Student: Which surface does this nanobody cover? Its target is a bacterial MarR family EPS-associated transcriptional regulator.

Target: MDEHHLKLLRELTKEPGISQRELARRLGISLGKVNYLLKALINKGYVKIKRFKNSNNKLAYMYILTPRGISQKLELTYKFLKRKSEEYERLKREIEELKNDLET

Starting nanobody: QVQLQESGGGLVQPGGSLRLSCAASGFTFSDYDMSWVRQAPGEGREWVSYISAGGDITYYARSVKGRFTIARDNVKNTLYLLMDSLKSDDTAVYYCARLVDYDGPPGERDHWGQGTQVTVSS

Backbone model:
């Protein structure tokens, strides 16, 4: 699972009733890709869909992370945190090298 | 016959606290995920909080996270919403709702209580 899966799981934790169009906007990806990613998460048992129903109002869906989904989100968070930390340290060294070049 | 009955609403000052209760009957309460939903005057219904059937997973709307706590007692068949640090924006009728799977059996429907009024006034 890639970084977009993590971003999607993070957004659903914040706002379970969010629309797929708004997810697409926030993630900077197509509506079709959001639909594909969400379907994959549901099929793997990481996300379930719940609904309310009211005779006079259309009720939005809720995308709820399952216990497996919460564990998967945590695993992806550690994985990508490690990757981002390594990139940060690399960029930090490059910046110091450039600063040193200016002093000489 | 599924029944949900909310109670515990009232008038409270900003910064105050309330505990809402929802008594459930007519179904196996411990089998169902539950939610609190609210409706302010002139507004659509807004999801507030969610709790899983076993009580081990909870979610909160951003507007209430850190201030509200959802809980359930599967022995007493009762859902709770503990509300702290209340603001005027929290003024609404609060409903408890039984949730169902989106693609569940056609005869299984969401059920709502009658609601309880919460008024936060300065």

Tutor: It covers a set of strands and the neighboring helices, where the target offers basic K48, K50 and R51 alongside hydrophobic F52, M62, I64 and P67. Numbering runs sequentially along each chain, without an antibody scheme. Every structure and binding outcome here is a computed prediction, not a measurement.

Student: Round 1 makes S30Y, S52L and V100A. Neither serine has a steady contact, while V100 rests against target R51 and shares a backbone hydrogen bond with it. What happens?

Tutor: Computed binding goes up, and this becomes the parent sequence, the one to build on. The pose shifts. L52 meets target P67, A100 only grazes the strand, and Y30 stays free. Binder R62 gains a salt bridge to target E15, while binder D33 loses its bridge to target K50. Leucine's hydrophobic contact plausibly helps, but no substitution is isolated.

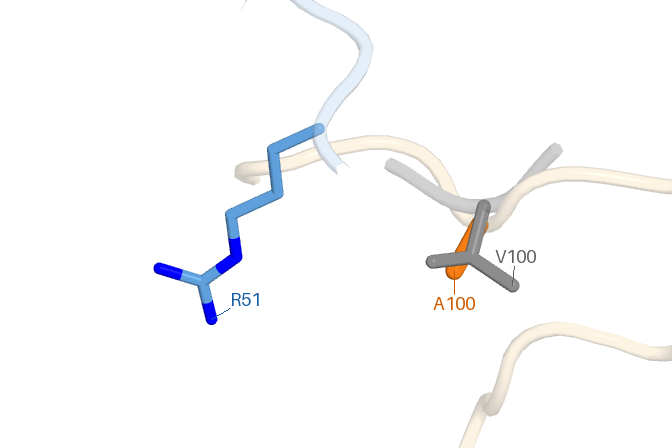
V100A beside target R51, with the old side chain gray, the new one orange and target residues blue. Each close-up shows one of several predicted models, with close polar atoms joined by dashes; the text counts only contacts that most of the models share.

Student: Round 2 tries L52N, Y59G and D103R. L52 touches target P67, and D103 brushes target I42. Y59 lies against target P16 and I64 and hydrogen-bonds to the target's L65 backbone.

Tutor: The predicted effect is strongly negative, with no reliable pose. Glycine removes both a packing ring and a hydrogen-bonding group, a likely cost, though the other substitutions may contribute.

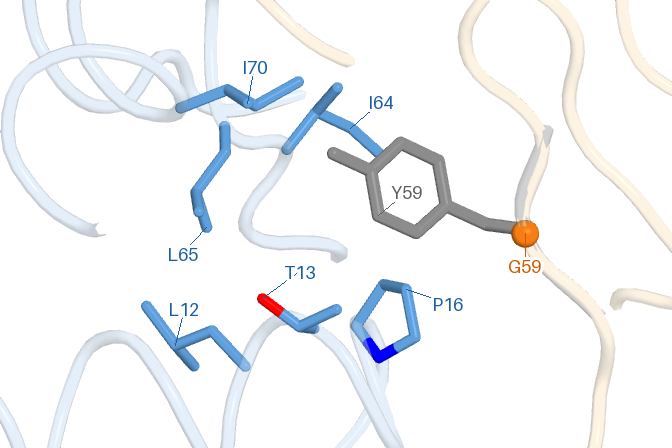
Y59G overlaid on the parent pose, near target P16, I64 and L65.

Student: What about P106G in round 3? This CDR3 proline has no lasting target contact.

Tutor: Computed binding is about level, so the parent sequence stays. Glycine finds no partner either, and the loop apparently does not depend on proline's stiffness here.

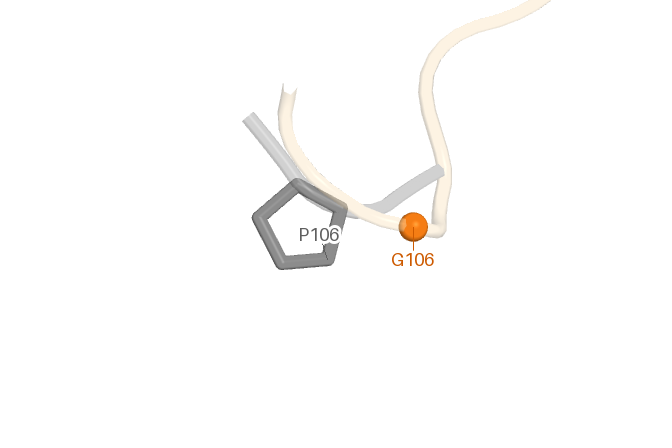
P106G, with no target residue close enough to draw.

Student: Round 4 combines A100M, Y102D and D110M in CDR3. A100 and D110 skim the strand around target R51. Y102 contacts target I49, R51 and Y61, pairing backbones with I49.

Tutor: The predicted effect is roughly neutral, and none is kept. M100 forms a backbone hydrogen bond with target R51, and both methionines reach target F52, but binder V37 and W112 lose that ring. Gains and losses may cancel. D102 retains the bond to target I49, which needs no particular side chain.

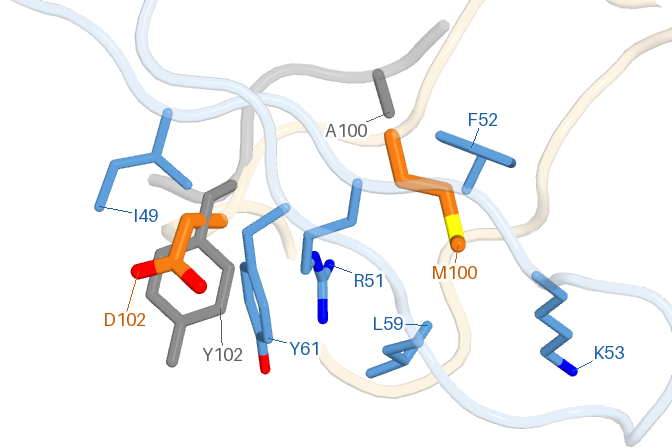
Y102D and A100M near target I49, R51, F52 and Y61.

Student: Round 5 is D33S alone. This CDR1 aspartate forms a salt bridge with target K48.

Tutor: It is heavily disfavored by the calculation, and the binder cannot be placed with confidence. Serine is polar but shorter and uncharged, which suggests that this lysine-rich patch needs the carboxylate.

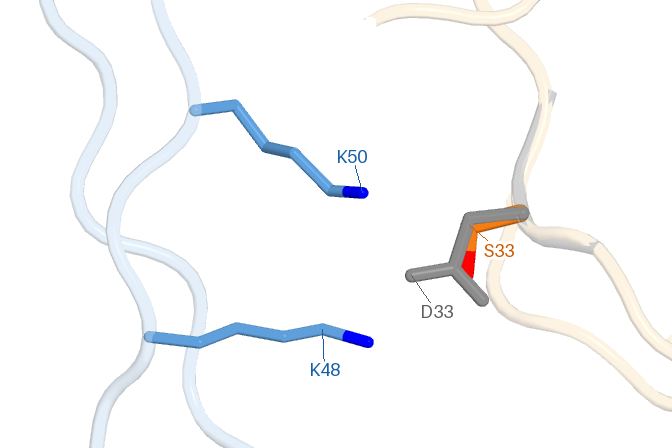
D33S overlaid on the parent pose, beside target K48 and K50.

Student: Round 6 brings L52S, L99Y and D110M. L52 sits on target P67, and D110 grazes target R51 and F52. L99 contacts target K50 and F52, with its backbone hydrogen-bonding to that lysine.

Tutor: Computed binding falls steeply, leaving no dependable pose. Binder S52 and M110 each occur in earlier designs that dock, so crowding by the larger Y99 is a reasonable suspicion, though unproven.

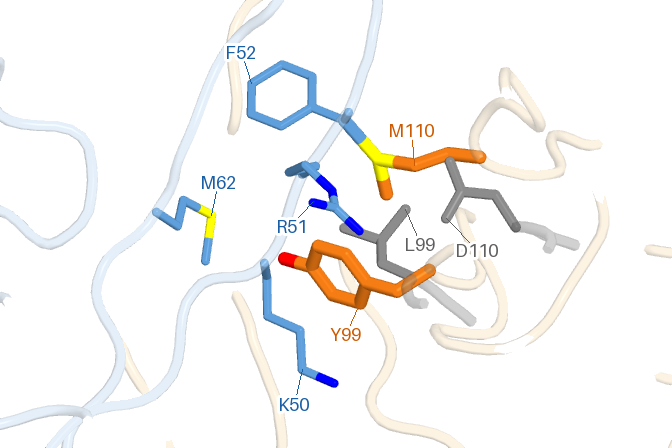
L99Y and D110M near target K50, R51, F52 and M62.

Student: Round 7 makes F29L and D31N in CDR1, plus G107N in CDR3. None of the old residues steadily touches the target.

Tutor: The variant outperforms in silico and becomes the parent sequence. The new residues also stay off the target, but binder D33 regains its salt bridge to target K50, and framework R45 settles against target F52. An indirect effect on loop shape is possible, though the contacts cannot say which substitution matters.

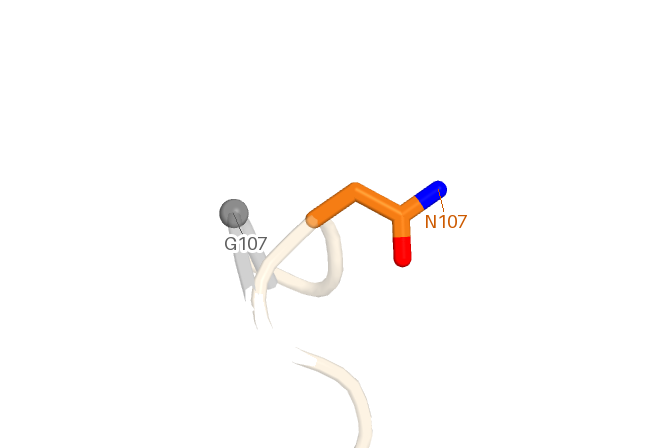
G107N, with no target residue within drawing range.

Student: Round 8 is Y50V. This CDR2 tyrosine presses against target K50, M62 and I64. How does valine fare?

Tutor: It is predicted to improve binding and joins the parent sequence. V50 hardly reaches target I64, while binder I57 gains contact with target P67. Perhaps the smaller side chain lets the rest of CDR2 seat better. A residue with many contacts is not necessarily the best fit.

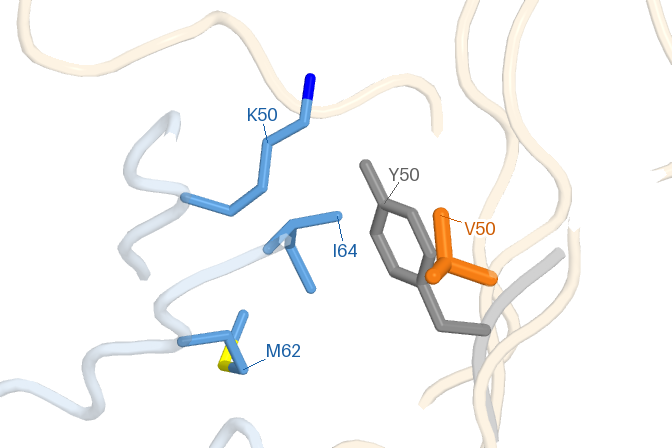
Y50V beside target K50, M62 and I64.

Student: Round 9 tries D101M, Y102Q and D110Y. D101 has a salt bridge to target K50, Y102 lies along target I49 and R51, and D110 just brushes that arginine.

Tutor: The calculation strongly disfavors this set and yields no trustworthy pose. Methionine cannot replace the charge pairing with target K50, which may explain part of the loss, but all three change together.

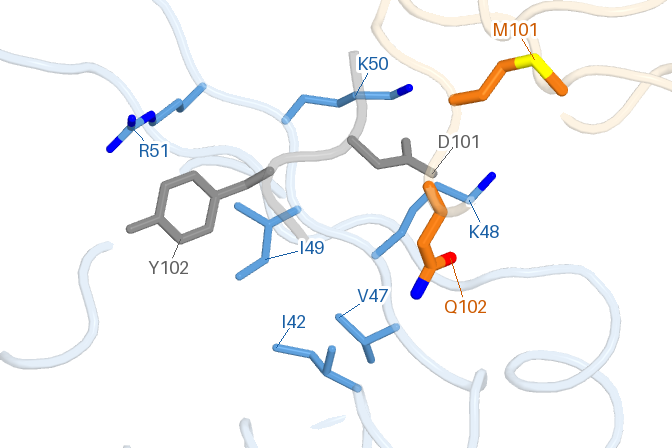
Y102Q and D101M overlaid on the parent pose, near target I49, K50 and R51.

Student: Round 10 has L52Y, Y59M and D101E. L52 now rests on target I64, Y59 contacts target P16, I64 and L65, and D101 pairs with target K50.

Tutor: It underperforms badly in silico, with no settled placement. Methionine lacks the hydroxyl for bonding to the target's L65 backbone, tyrosine may crowd position 52, and glutamate keeps the charge but changes its reach. Any of these could matter.

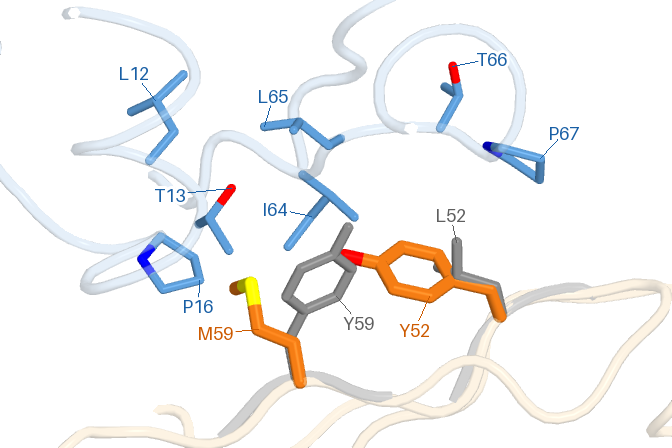
Y59M and L52Y overlaid on the parent pose, near target P16, I64, L65 and P67.

Student: And G55S in round 11? That CDR2 glycine has no persistent contact.

Tutor: Predicted binding is essentially unchanged, and glycine stays. Serine makes no steady contact either, so this spot seems to have room for a small side chain but nothing to offer it.

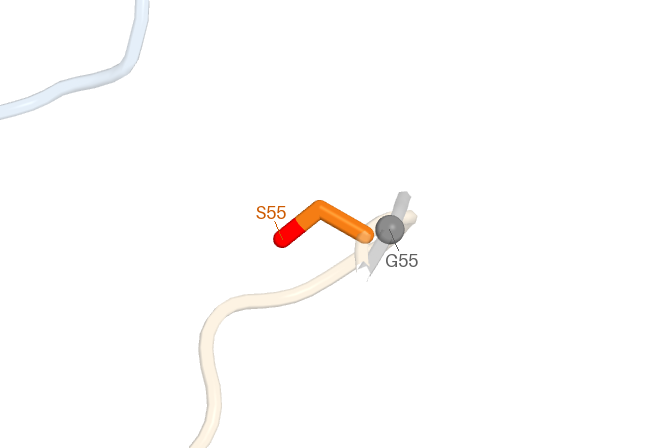
G55S, with no target residue near enough to show.

Student: Round 12 restores three starting residues through Y30S, L52S and A100V. Y30 is free, L52 touches target I64, and A100 skims target I49 and K50.

Tutor: Computed binding drops sharply. V100 recovers its backbone bond with target R51, but S52 loses hold of the target. Binder R45 moves onto target S55, giving up target F52 and its hydrogen bonds to target N54. The lost leucine packing and framework contacts probably outweigh the recovered bond.

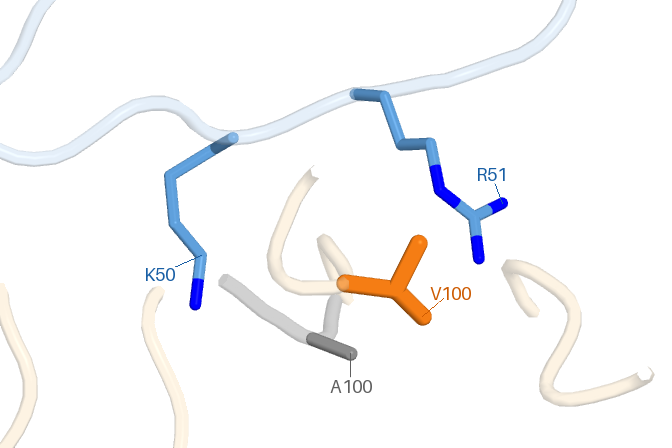
A100V beside target K50 and R51.

Student: Round 13 combines Y30S, V50Y and L52S. Y30 has no partner, while V50 grazes target I64 and L52 leans on it.

Tutor: The predicted effect is large and negative. The pose shifts and Y50 contacts target M62 and I64, but neither serine engages, and binder R45 again loses target F52 and N54. Both this round and the previous one carry Y30S and L52S. Position 52 is the likelier cause because it touches the target, though the two are not separated.

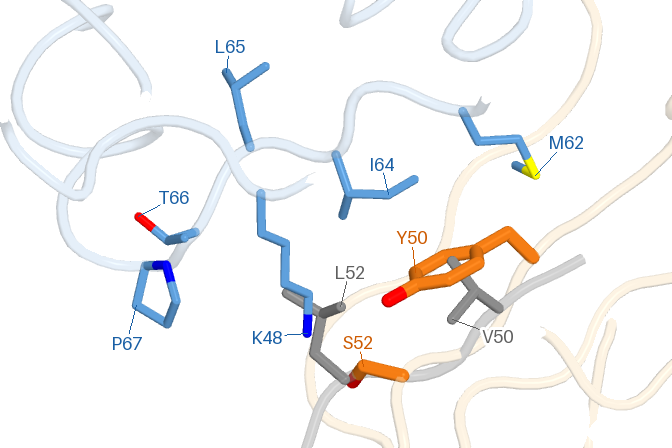
V50Y and L52S near target M62, I64 and P67.

Student: Round 14 makes Y59F, Y102N and D110N. Y59 hydrogen-bonds to the target's L65 backbone, Y102 covers target I49 and R51, and D110 scarcely reaches that arginine.

Tutor: These are predicted to impair binding severely, and no convincing pose emerges. Phenylalanine keeps the ring but lacks the hydroxyl. Since positions 102 and 110 tolerate other changes in round 4, the missing hydrogen bond is a plausible cause, without clearing the asparagines.

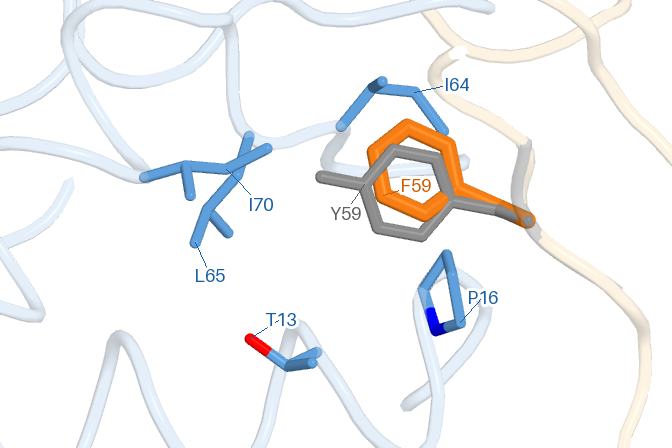
Y59F overlaid on the parent pose, near target P16, I64 and L65.

Student: Round 15 tries L52W, Y102F and D103I. L52 meets target I64, Y102 meets target I49 and R51, and D103 lightly touches target I42.

Tutor: Computed binding goes far down, and the placement is uncertain. Tryptophan may be too bulky where leucine fits, as tyrosine may be in round 10, but neither aromatic is tried alone.

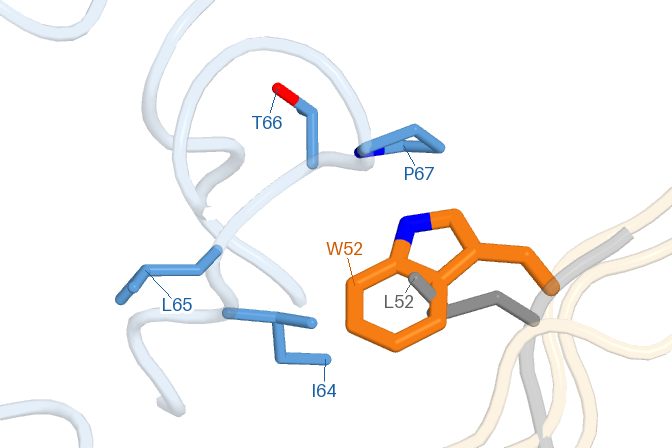
L52W beside target I64, L65, T66 and P67.

Student: Round 16 brings D33Y, D103I and D110Y. D33 bridges to target K48 and K50, while the other aspartates graze target I42 and R51, respectively.

Tutor: The variant underperforms by a wide margin in silico, without a reliable pose. It strips three negative charges from a binder facing a basic surface. Given round 5, losing D33 could be enough.

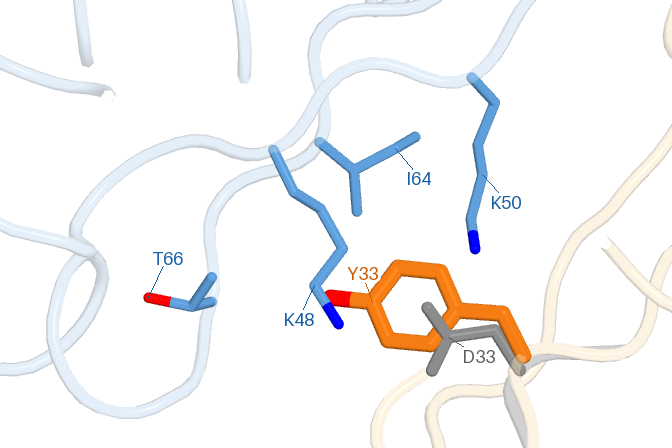
D33Y overlaid on the parent pose, near target K48, K50 and I64.

Student: Round 17 is D33L by itself. Besides its salt bridges, the aspartate nestles against target K50. What does leucine do?

Tutor: It is predicted to weaken binding greatly, and no credible pose remains. Leucine is roughly similar in shape but uncharged. With both polar serine and hydrophobic leucine disfavored as single substitutions, charge is the most likely requirement.

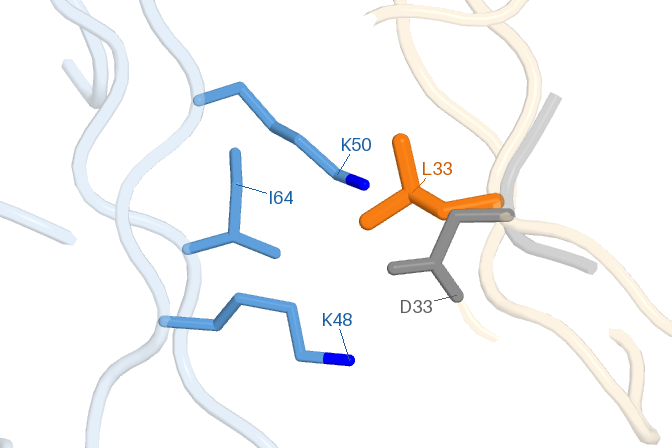
D33L beside target K48, K50 and I64.

Student: Round 18 makes V50Y, G104S and R109E. V50 brushes target I64, and the two CDR3 residues have no steady contact.

Tutor: Computed binding goes down, though less drastically. Y50 again contacts target K50, M62 and I64, binder Y102 adds contacts with target R51 and Y61, and binder S104 and E109 stay free. The added contacts don't explain the decline, but it agrees with round 8's preference for valine.

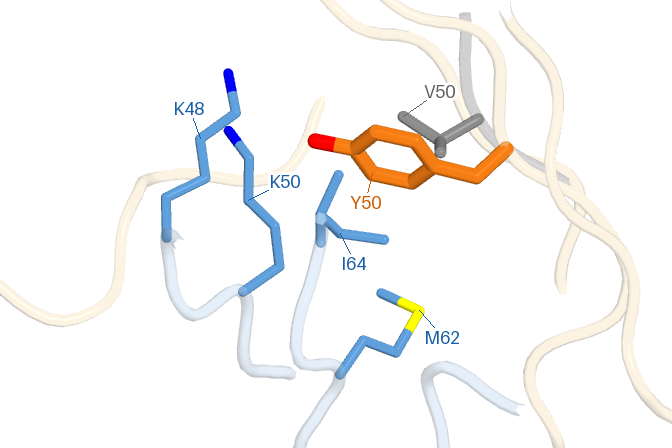
V50Y near target K48, K50, M62 and I64.

Student: Round 19 combines Y59W, Y102R and D110E. Y59 sits among target P16, I64 and L65, Y102 lies on target I49 and R51, and D110 skims that arginine.

Tutor: The set is strongly disfavored by the calculation, with no dependable pose. Tryptophan may not fit tyrosine's site, and R102 would bring positive charge near target R51. Their shares cannot be separated.

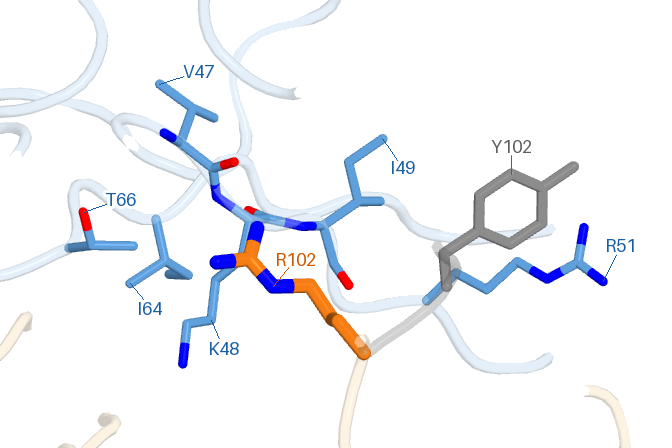
Y102R overlaid on the parent pose, near target K48, I49 and R51.

Student: Which design comes out best overall?

Tutor: The parent sequence from round 8, carrying F29L, S30Y, D31N, Y50V, S52L, V100A and G107N. Its predicted binding is far better than the starting design's, and its modelled interface is moderately confident.

Final nanobody: QVQLQESGGGLVQPGGSLRLSCAASGFTLYNYDMSWVRQAPGEGREWVSVILAGGDITYYARSVKGRFTIARDNVKNTLYLLMDSLKSDDTAVYYCARLADYDGPPNERDHWGQGTQVTVSS

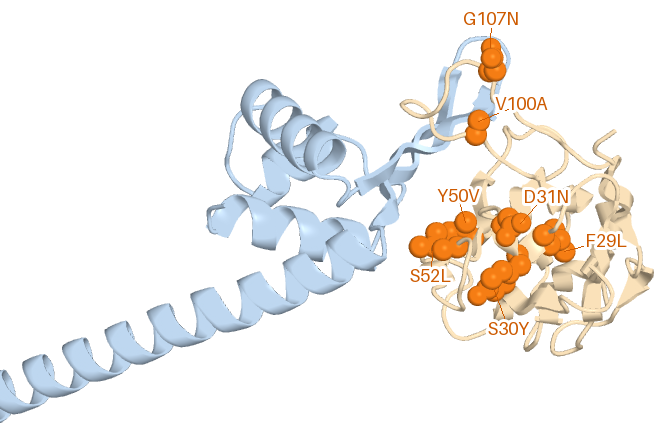
The final complex, with the target pale blue, the binder pale orange and side chains that differ from the start as orange spheres.

Student: So what does this target want from a binder?

Tutor: The predictions favor acidic side chains facing the target's lysines. The clearest case is binder D33, which bridges to target K48 and K50. Binder D101 also pairs with K50, though it is never changed alone.

Across the hydrophobic patch around target I64 and P67, they favor moderate bulk in CDR2: valine over tyrosine at 50 and, on evidence from combined substitutions, leucine at 52 and tyrosine at 59, whose hydroxyl can reach the target's L65 backbone. The binder's V37, R45, W47 and W112 surround target F52, while its L99 and Y102 hold the target strand through their backbones, with some side-chain freedom at 102.

They argue against neutralizing binder position 33 and, less directly, against replacing Y59, putting small polar or large aromatic residues at 52, or enlarging L99. Extra contacts alone do not ensure better computed binding.